# Shaping nanobody loops to fit an arginine-rich DNA-binding protein

## The target and the starting design

The target was an excisionase family DNA-binding protein from Streptomyces, possibly one domain of a longer protein. Its sequence is notably rich in arginine, as is common in proteins that hold DNA.

Target sequence: MTDPTPELWTRDDIATHLGIAPGSVRRWISRHQVPRVDFVEVAGRPMARYRAADVRTAAASAPGRGARTDRPRA

The binder was a nanobody, a single antibody domain that usually meets its target through three loops, CDR1, CDR2 and CDR3. Its residues are numbered here simply by their order in the chain.

Starting design: QVQLVESGGGLVQAGGSLRLSCAASGSAFSDGTGGWYRQAPGKQRELVATIFFEDETYYADSVKGRFTISRDNAKNTVYLQMNSLKPEDTAVYYCRHFIDYDDDYHQYWGQGTQVTVSS

In silico complex, binder last:
């Protein structure tokens, strides 16, 4: 029996999944309140890692959906 | 242009404390990411601590609990408080600043300040 190991994404993985610039990832993460799992050192810099499932869940709740409903109700 | 000026290094006995300062001009630490690195003779430069624009911090395991990185936005200065110093902490300490954390073209280094911890 083998328990699944959570898939962890770094900045570049997240940028690729979302189709955004890597420099936008930390602001996106902050806006969507995605919890950090840990840090790893990449090229002499601490790069945060996140659960891929949490990123996918946050992306499915993208804020633009509500903002594009601009028709007044009454 | 960005200039980083480190200060606060020196000679201290083991168990002592020092506070390093890194004053920036040309860019604000509050908008970017600041960091401290160190290089001992014959060793590779290593990350010590980082403070991000949202004030999240990161420490190398070797200094966690002993060193504290902080920022004073009014003085545009990043600090490294080093307590319980050990001879293994002897190195040249460098300040680093990223205007945009993912953009290697907009990163800067200070000149380095020597920290020597005697046994």
């Amino acid at each position: 029996m083998t328990d699944p190991t959570p898939e962890l994404w770094t900045r570049d993985d997240i940028a690729t999944h979302l189709g955004i610039a890597p420099g936008s990832v930390r602001r996106w993460i902050s806006r969507h309140q995605v919890p950090r799992v840990d840090f790893v050192e990449v090229a002499g810099r601490p790069m945060a890692r996140y659960r891929a499932a949490d990123v996918r869940t946050a992306a499915a709740s993208a804020p633009g959906r509500g903002a594009r409903t601009d028709r007044p109700r009454a | 242009q960005v200039q980083l000026v480190e200060s606060g290094g020196g000679l201290v006995q083991a168990g002592g404390s020092l506070r390093l300062s890194c004053a920036a001009s040309g860019s604000a630490f509050s908008d970017g990411t600041g960091g401290w690195y160190r290089q001992a003779p014959g060793k590779q430069r290593e990350l010590v601590a980082t403070i991000f624009f949202e004030d999240e911090t990161y420490y190398a395991d070797s200094v966690k609990g002993r060193f504290t990185i902080s920022r004073d936005n009014a003085k545009n200065t990043v600090y490294l408080q080093m307590n319980s110093l050990k001879p293994e902490d002897t190195a040249v300490y460098y300040c680093r600043h990223f205007i945009d954390y993912d953009d290697d073209y907009h990163q800067y280094w200070g000149q380095g300040t020597q920290v020597t911890v005697s046994s």

No laboratory measurement supports anything said here about binding: the structures and the rankings are both computed. For the starting design, the model gave no placement on the target that could be trusted, so its contacts could not be read. It was the first incumbent. Each mutant was built from the incumbent of the moment and replaced it only if predicted binding was stronger.

## The tips of CDR2 and CDR3

The first mutant carried four substitutions: phenylalanine 52 to glycine and phenylalanine 53 to isoleucine in CDR2, with aspartate 100 to glutamate and aspartate 103 to tyrosine in CDR3. Together they were predicted to destabilize the complex, and the starting design remained the incumbent. Glycine removed a whole aromatic side chain, while tyrosine replaced a negative charge. Neither design had a trustworthy placement, however, so contacts cannot explain the result or single out a substitution.

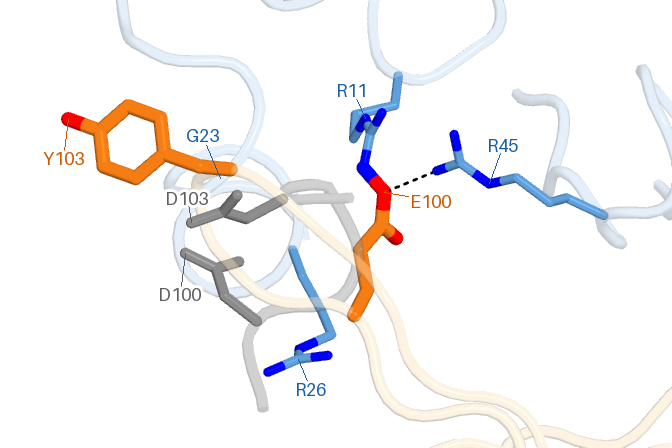
Aspartate 100 to glutamate and aspartate 103 to tyrosine, with target residues Arg11, Gly23, Arg26 and Arg45; the old side chains are gray, the new ones orange and the target's residues blue. The close-ups each come from a single predicted structure, whose polar contacts are dashed; only those that persist from model to model count as bonds in the text.

The next mutant changed the same two loops: glutamate 56 to aspartate and tyrosine 58 to phenylalanine in CDR2, phenylalanine 98 to tyrosine and tyrosine 101 to glutamate in CDR3. Predicted affinity rose, and all four were carried forward. A readable interface now appeared. Binder Asp56 formed a salt bridge with target Arg36, and Phe58 lay against target Phe39 and Pro46. Glu101 paired with target Arg11 and Arg26, its backbone also hydrogen-bonding to Arg45, while Tyr98 made only slight contact with Arg45. The new negative charge at 101 probably suited the arginines around it, but the four changes came together and none can claim the gain.

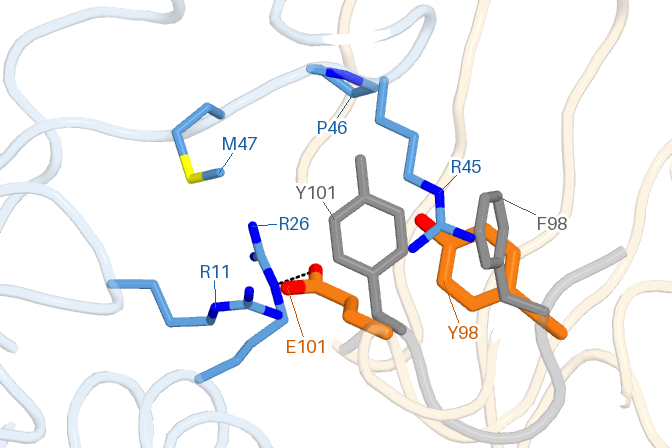
Tyrosine 101 to glutamate and phenylalanine 98 to tyrosine, with target residues Arg11, Arg26, Arg45, Pro46 and Met47.

## The CDR2 loop against helix and strand

Three neighbors in CDR2 were then altered, phenylalanine 52 to aspartate, phenylalanine 53 to valine and glutamate 54 to aspartate, along with glutamine 107 to aspartate in CDR3. This mutant was predicted to be severely damaging and was dropped. In the incumbent, Phe52 rested on target Arg26, Phe39 and Pro46, and Phe53 covered Arg26 and Arg27. Glu54 both touched and salt-bridged Arg26, and Gln107 hydrogen-bonded to Arg45. None of these contacts could be read with confidence in the mutant. Losing two aromatic side chains from a partly nonpolar surface may have been costly, though the mixture does not show which change mattered.

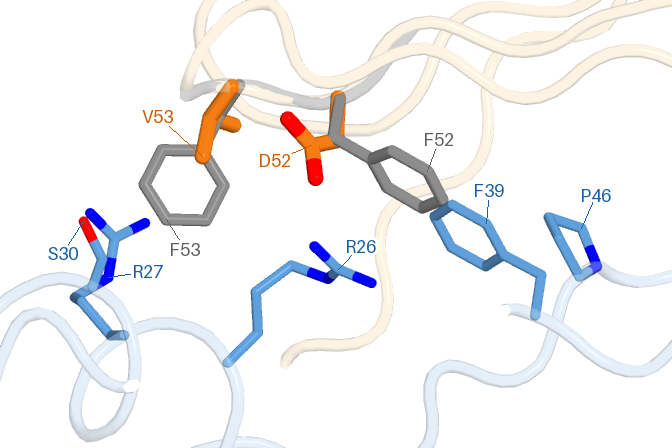
Phenylalanine 52 to aspartate and phenylalanine 53 to valine, with target residues Arg26, Arg27, Ser30, Phe39 and Pro46.

Another mutant combined phenylalanine 52 to tyrosine, aspartate 56 to proline and threonine 57 to tyrosine in CDR2 with aspartate 102 to tyrosine in CDR3. Predicted binding was far weaker, and the incumbent stood. Before the change, Asp56 held target Arg36 and Asp102 held target Arg11, both through salt bridges; Thr57 only grazed Arg36 and Phe39. The mutant had no reliable placement. Removing two negative charges that faced arginines is a likely part of the cost, but it cannot be separated from the changes at 52 and 57.

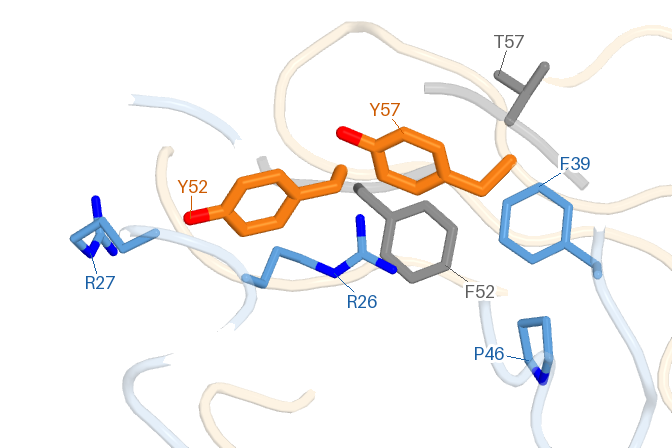
Phenylalanine 52 to tyrosine and threonine 57 to tyrosine, with target residues Arg26, Arg27, Phe39 and Pro46.

A single substitution followed, glutamate 54 to aspartate in CDR2. It was predicted to stabilize the complex by a large margin and became part of the incumbent. Glu54 had lain along target Arg26 as well as forming a salt bridge with it; Asp54, one carbon shorter, kept the salt bridge but not the broader contact. The negative charge was therefore preserved, yet the listed contacts do not explain why the shorter side chain did so much better.

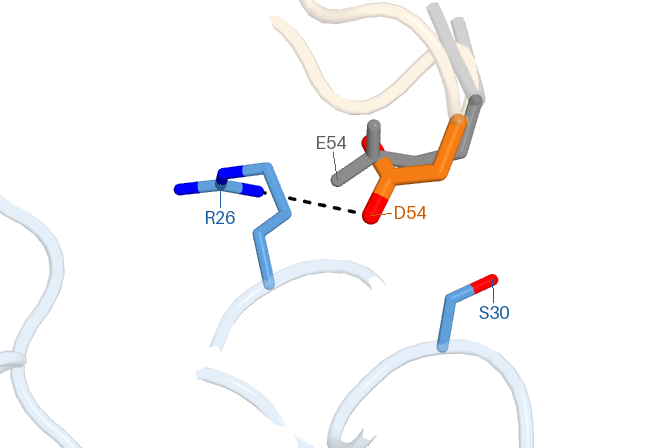
Glutamate 54 to aspartate, with target residues Arg26 and Ser30.

## Position 105 in CDR3

Tyrosine 105 to phenylalanine, also made alone, removed one hydroxyl group from CDR3. The substitution was predicted to be advantageous, and it was kept. Tyr105 had made no lasting contact with the target, whereas Phe105 settled against target Arg45. The less polar ring may sit more comfortably along the carbon chain of that arginine.

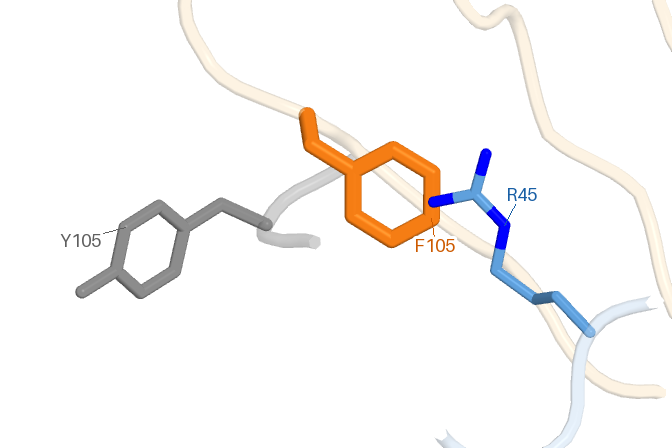
Tyrosine 105 to phenylalanine, with target residue Arg45.

## The CDR2 phenylalanines

The next mutant tested phenylalanine 52 to leucine by itself. Predicted affinity fell sharply, and the change was discarded. Phe52 had touched target Arg26, Phe39 and Pro46 together; with leucine, no dependable contact remained. Leucine is also nonpolar, so greasiness alone was evidently not enough in the model, and the aromatic ring probably mattered.

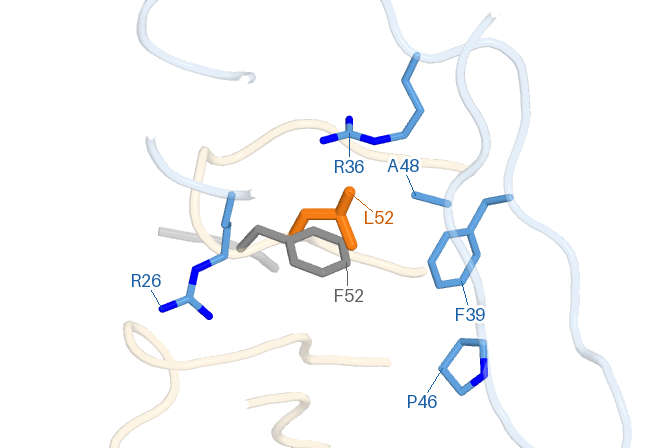
Phenylalanine 52 to leucine, with target residues Arg26, Arg36, Phe39, Pro46 and Ala48.

Farther along CDR2, phenylalanine 58 to tryptophan exchanged one aromatic side chain for a larger one. The complex was predicted to be strongly destabilized, so phenylalanine stayed. Curiously, Trp58 still met target Phe39 and Pro46, just as Phe58 had. The differences lay elsewhere: binder Leu47 lost its contact with target Glu41 and binder Arg96 its packing against Arg45, while Asp102 gained a salt bridge with Arg11. The added bulk may have disturbed the neighboring fit.

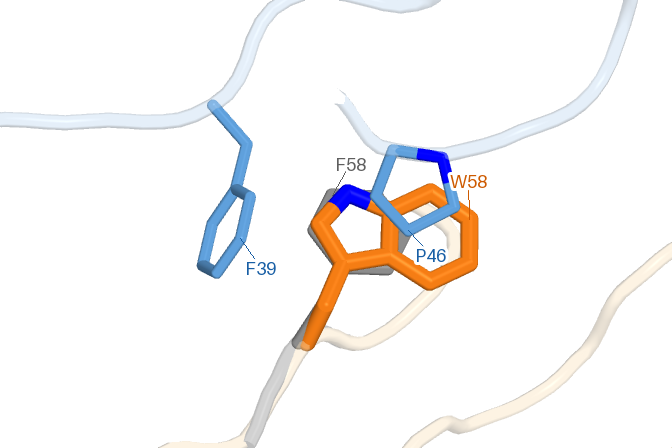
Phenylalanine 58 to tryptophan, with target residues Phe39 and Pro46.

A broader mutant replaced phenylalanine 52 with aspartate, phenylalanine 53 with serine and phenylalanine 58 with asparagine, and shortened glutamate 101 to aspartate in CDR3. It was predicted to be severely damaging and was not adopted. Phe53 had by then covered target Arg26, Arg27 and Ser30, and Glu101 had lain against Gly23 and Arg27 while salt-bridging Arg27. No trustworthy version of these contacts survived. Three aromatic side chains had given way to small polar or charged ones, a plausible cause of the loss, although the four effects remain tangled.

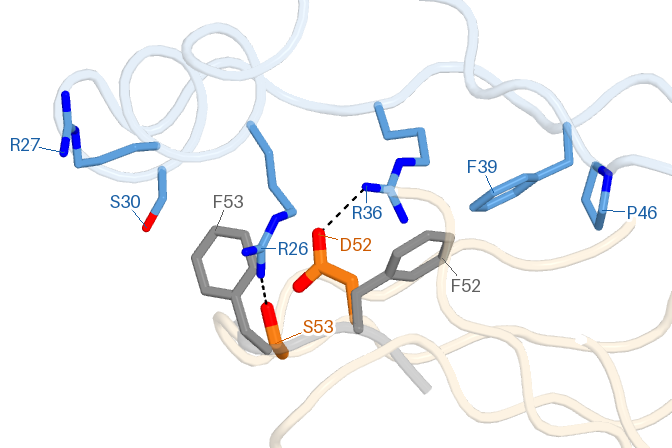
Phenylalanine 52 to aspartate and phenylalanine 53 to serine, with target residues Arg26, Arg27, Ser30, Arg36, Phe39 and Pro46.

Phenylalanine 52 to aspartate was then examined alone. Predicted binding was again far weaker, and the incumbent was unchanged. With Arg26 nearby, an acid might have seemed promising, but Phe52 also touched target Phe39 and Pro46, and Asp52 had no reliable contact at all. A charged group probably cannot replace a ring against those two nonpolar residues.

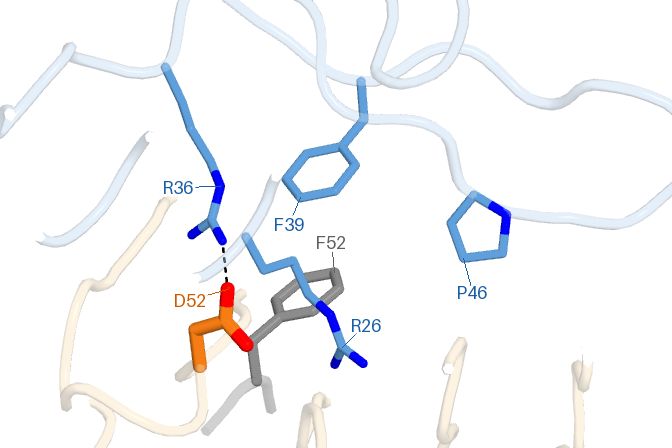
Phenylalanine 52 to aspartate, with target residues Arg26, Arg36, Phe39 and Pro46.

The following mutant joined phenylalanine 52 to valine, threonine 57 to tyrosine and phenylalanine 58 to isoleucine with tyrosine 98 to proline in CDR3. The set was predicted to be highly destabilizing and was rejected. It exchanged both CDR2 rings that met target Phe39 and Pro46 for branched aliphatic side chains, and also removed Tyr98, which now lay firmly against Arg45. Losing so much aromatic surface may account for the drop, but no one substitution can be blamed.

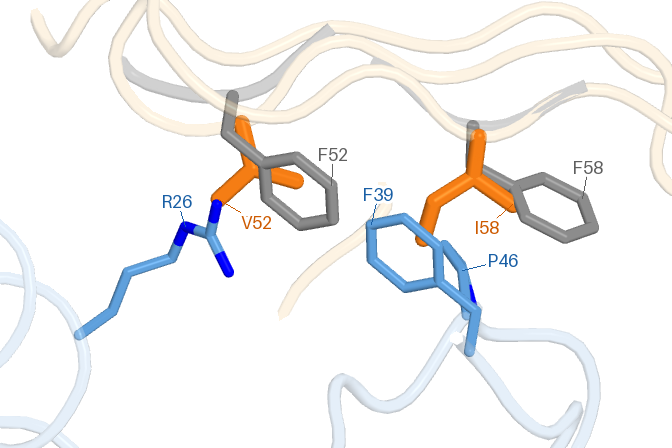
Phenylalanine 52 to valine and phenylalanine 58 to isoleucine, with target residues Arg26, Phe39 and Pro46.

## Position 28 in CDR1

Alanine 28 to threonine changed a CDR1 residue that had no lasting contact with the target. Predicted affinity fell, less drastically than in the mutants just before it, and alanine was retained. Thr28 did not reach the target either. At a distance, binder Glu101 gained contact and a salt bridge with target Arg11, while the Arg96 side chain lost its hydrogen bond to the backbone of Gly44. These shifts do not clearly explain the result.

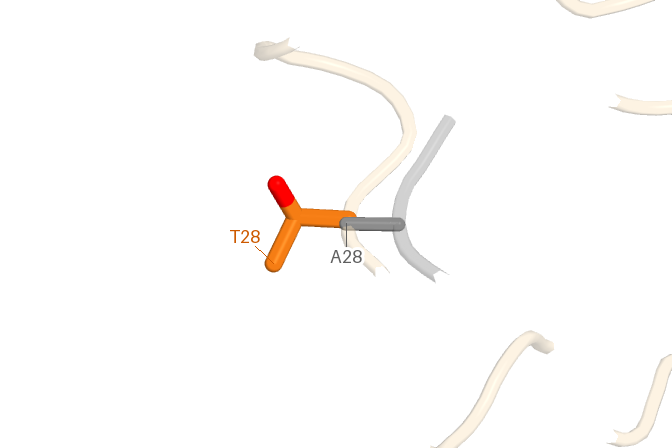
Alanine 28 to threonine, a position with no target residue close enough to be drawn.

## CDR2 and CDR3 around Arg36 and Arg45

Four contact residues changed in the next mutant: aspartate 56 to serine, phenylalanine 58 to asparagine, tyrosine 98 to phenylalanine and phenylalanine 105 to tyrosine. The combination was predicted to weaken binding greatly, and the incumbent held. Asp56 had been salt-bridged to target Arg26 and Arg36, and Tyr98 and Phe105 had both lain against Arg45. The mutant's placement could not be trusted. Serine's lack of negative charge probably contributed, but it was only one of four changes.

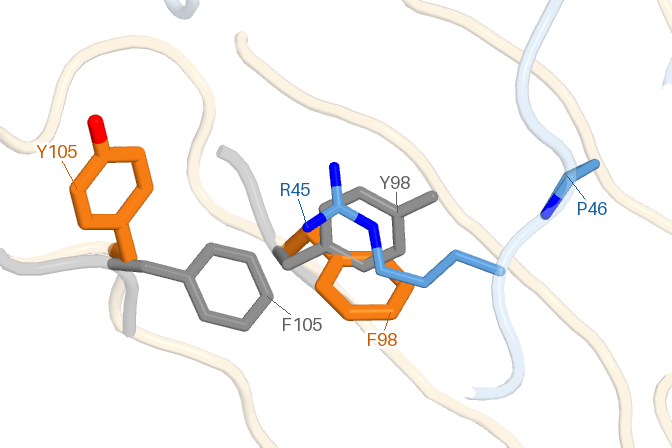
Phenylalanine 105 to tyrosine and tyrosine 98 to phenylalanine, with target residues Arg45 and Pro46.

Phenylalanine 58 to isoleucine was also tried alone. It was predicted to be strongly damaging, and phenylalanine stayed in place. Ile58 touched target Arg36 and Phe39 but no longer reached Pro46. Binder Phe52, itself unaltered, lost contact with both Phe39 and Pro46, although the backbone of Thr57 gained a hydrogen bond to Arg36. Without the ring at 58, the nonpolar contact around it seems to have loosened.

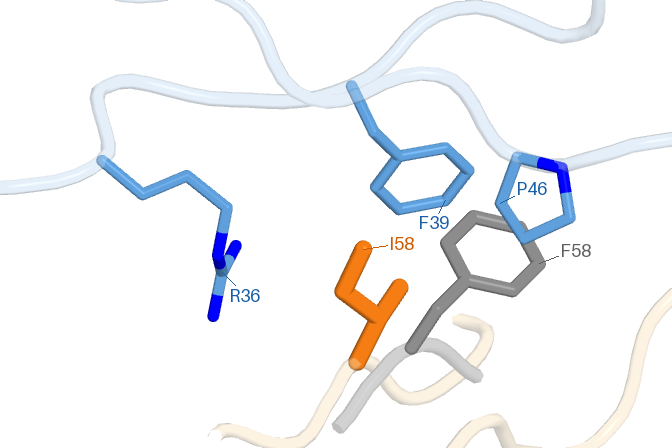
Phenylalanine 58 to isoleucine, with target residues Arg36, Phe39 and Pro46.

At the start of CDR2, threonine 50 to tryptophan put a very large side chain where a small one had touched target Pro46. Predicted binding was far weaker, and the substitution was abandoned. No dependable contact was left at position 50. The simplest inference is that there was too little room for tryptophan.

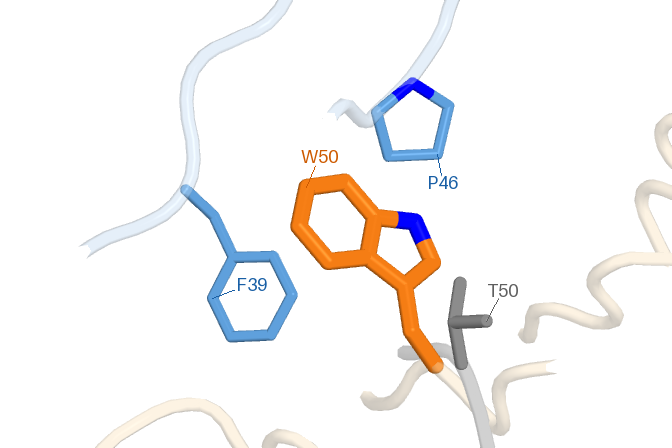
Threonine 50 to tryptophan, with target residues Phe39 and Pro46.

Another four-part mutant carried aspartate 56 to glycine, phenylalanine 58 to tyrosine, tyrosine 98 to tryptophan and phenylalanine 105 to leucine. Its predicted affinity was much lower, leaving the incumbent as it was. Glycine could not supply the charge with which Asp56 held target Arg26 and Arg36, which may have hurt. The exchanges at 98 and 105 also altered two contacts with Arg45, and the model offered no reliable placement from which to divide the effect.

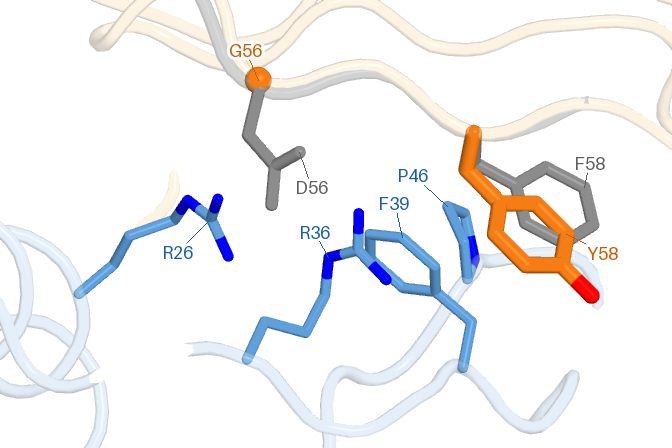
Phenylalanine 58 to tyrosine and aspartate 56 to glycine, with target residues Arg26, Arg36, Phe39 and Pro46.

## All three loops together

One mutant reached across every loop: aspartate 31 to glutamate in CDR1, phenylalanine 52 to isoleucine and phenylalanine 53 to leucine in CDR2, and tyrosine 98 to phenylalanine in CDR3. It was predicted to destabilize the complex severely and was set aside. Asp31 had hydrogen-bonded to target Arg27 through its backbone, not its side chain. Phe52 and Phe53 had spread over Arg26, Arg27, Ser30, Phe39 and Pro46. Swapping those rings for aliphatic groups is the likeliest source of trouble, though this mixture cannot prove it.

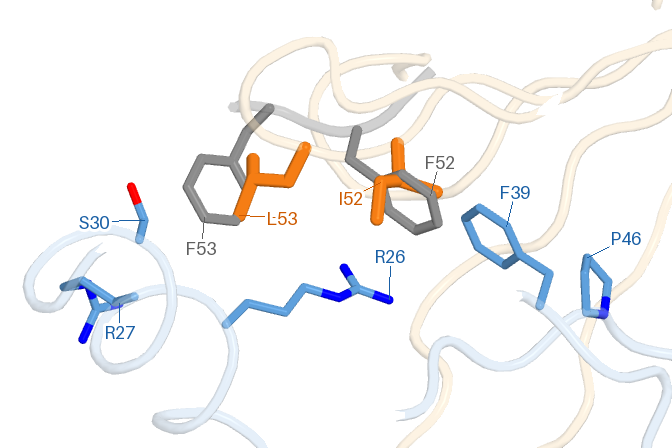
Phenylalanine 52 to isoleucine and phenylalanine 53 to leucine, with target residues Arg26, Arg27, Ser30, Phe39 and Pro46.

The next combined aspartate 54 to tyrosine in CDR2 with tyrosine 98 to isoleucine, aspartate 100 to glutamate and phenylalanine 105 to glycine in CDR3. Predicted binding dropped steeply, and none of the four was kept. Asp54 had salt-bridged target Arg26 and touched Ser30; Asp100 had salt-bridged Arg45, which Tyr98 and Phe105 also covered. Tyrosine could not replace the charge at 54, a probable cost, but three other contacts changed with it.

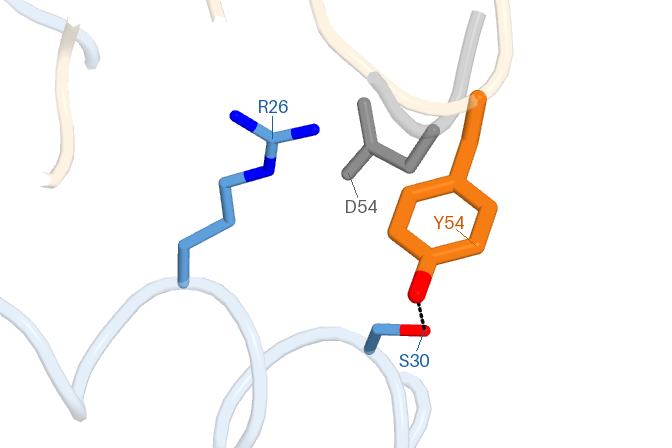
Aspartate 54 to tyrosine, with target residues Arg26 and Ser30.

A further mutant paired threonine 50 to aspartate, phenylalanine 52 to tyrosine and phenylalanine 58 to leucine with arginine 96 to glutamine in CDR3. It was predicted to be heavily damaging, and the incumbent remained. Here the binder took up a different position. Tyr52 met target Ser30, Leu58 moved to Gln33, Val34 and Pro35, Asp50 just brushed Arg36, and Gln96 lay against Phe39. Because the whole arrangement moved, the loss cannot be traced to one contact or one substitution.

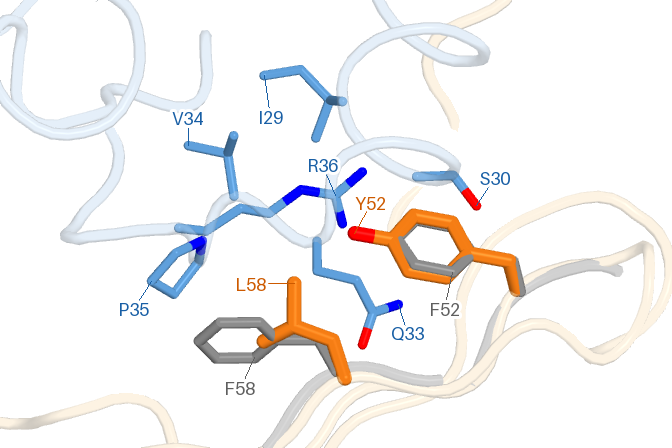
Phenylalanine 52 to tyrosine and phenylalanine 58 to leucine, with target residues Ile29, Ser30, Gln33, Val34, Pro35 and Arg36.

## The final design

The overall best was the incumbent set by tyrosine 105 to phenylalanine. It joined that substitution to glutamate 54 to aspartate, glutamate 56 to aspartate, tyrosine 58 to phenylalanine, phenylalanine 98 to tyrosine and tyrosine 101 to glutamate. Its predicted binding was far stronger than the starting design's, and its modelled interface carried moderate confidence.

Final design: QVQLVESGGGLVQAGGSLRLSCAASGSAFSDGTGGWYRQAPGKQRELVATIFFDDDTFYADSVKGRFTISRDNAKNTVYLQMNSLKPEDTAVYYCRHYIDEDDDFHQYWGQGTQVTVSS

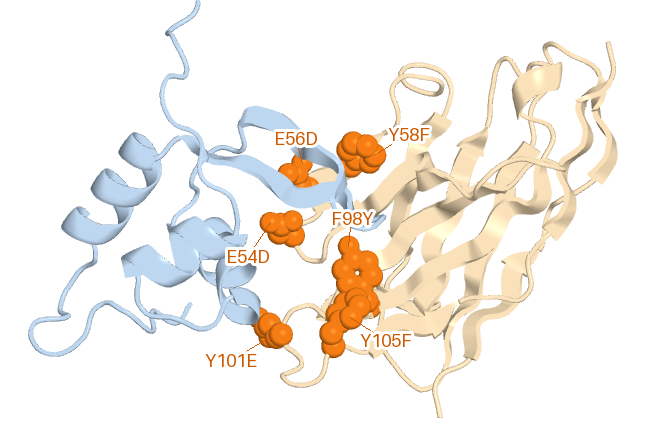
The whole final complex, with the target in pale blue, the binder in pale orange and the side chains that differ from the starting design as orange spheres.

## What this target wants from a binder

The predictions favored a nonpolar aromatic center in CDR2, ringed by negative charge. Phenylalanine at 52 and 58 met target Phe39 and Pro46, and the evidence there was clearest: leucine or aspartate alone at 52, and tryptophan or isoleucine alone at 58, each brought a large predicted loss. Phenylalanine at 53, over Arg26, Arg27 and Ser30, also appeared useful, but its replacements were tested only in mixtures. At 50, the small threonine beside Pro46 was favored over tryptophan.

Around that center, the arginines favored acids. Aspartate at 54 was supported by a single substitution, and its length mattered as well as its charge. Aspartate at 56 and 100 and glutamate at 101 made salt bridges in the final model, but support for them came only from combined changes. Phenylalanine at 105, against Arg45, had support of its own; tyrosine at 98, against the same arginine, was never isolated. Arg96 hydrogen-bonded to the backbone of Gly44 through its side chain, and its one replacement came in a mutant that shifted position.

The predictions therefore advise against putting charge or a merely aliphatic group at 52, changing the size or shape of the ring at 58, or crowding position 50. They also favor caution before removing acids that face arginines, and even before altering residues that make no contact, since threonine at 28 was predicted to weaken binding without touching the target.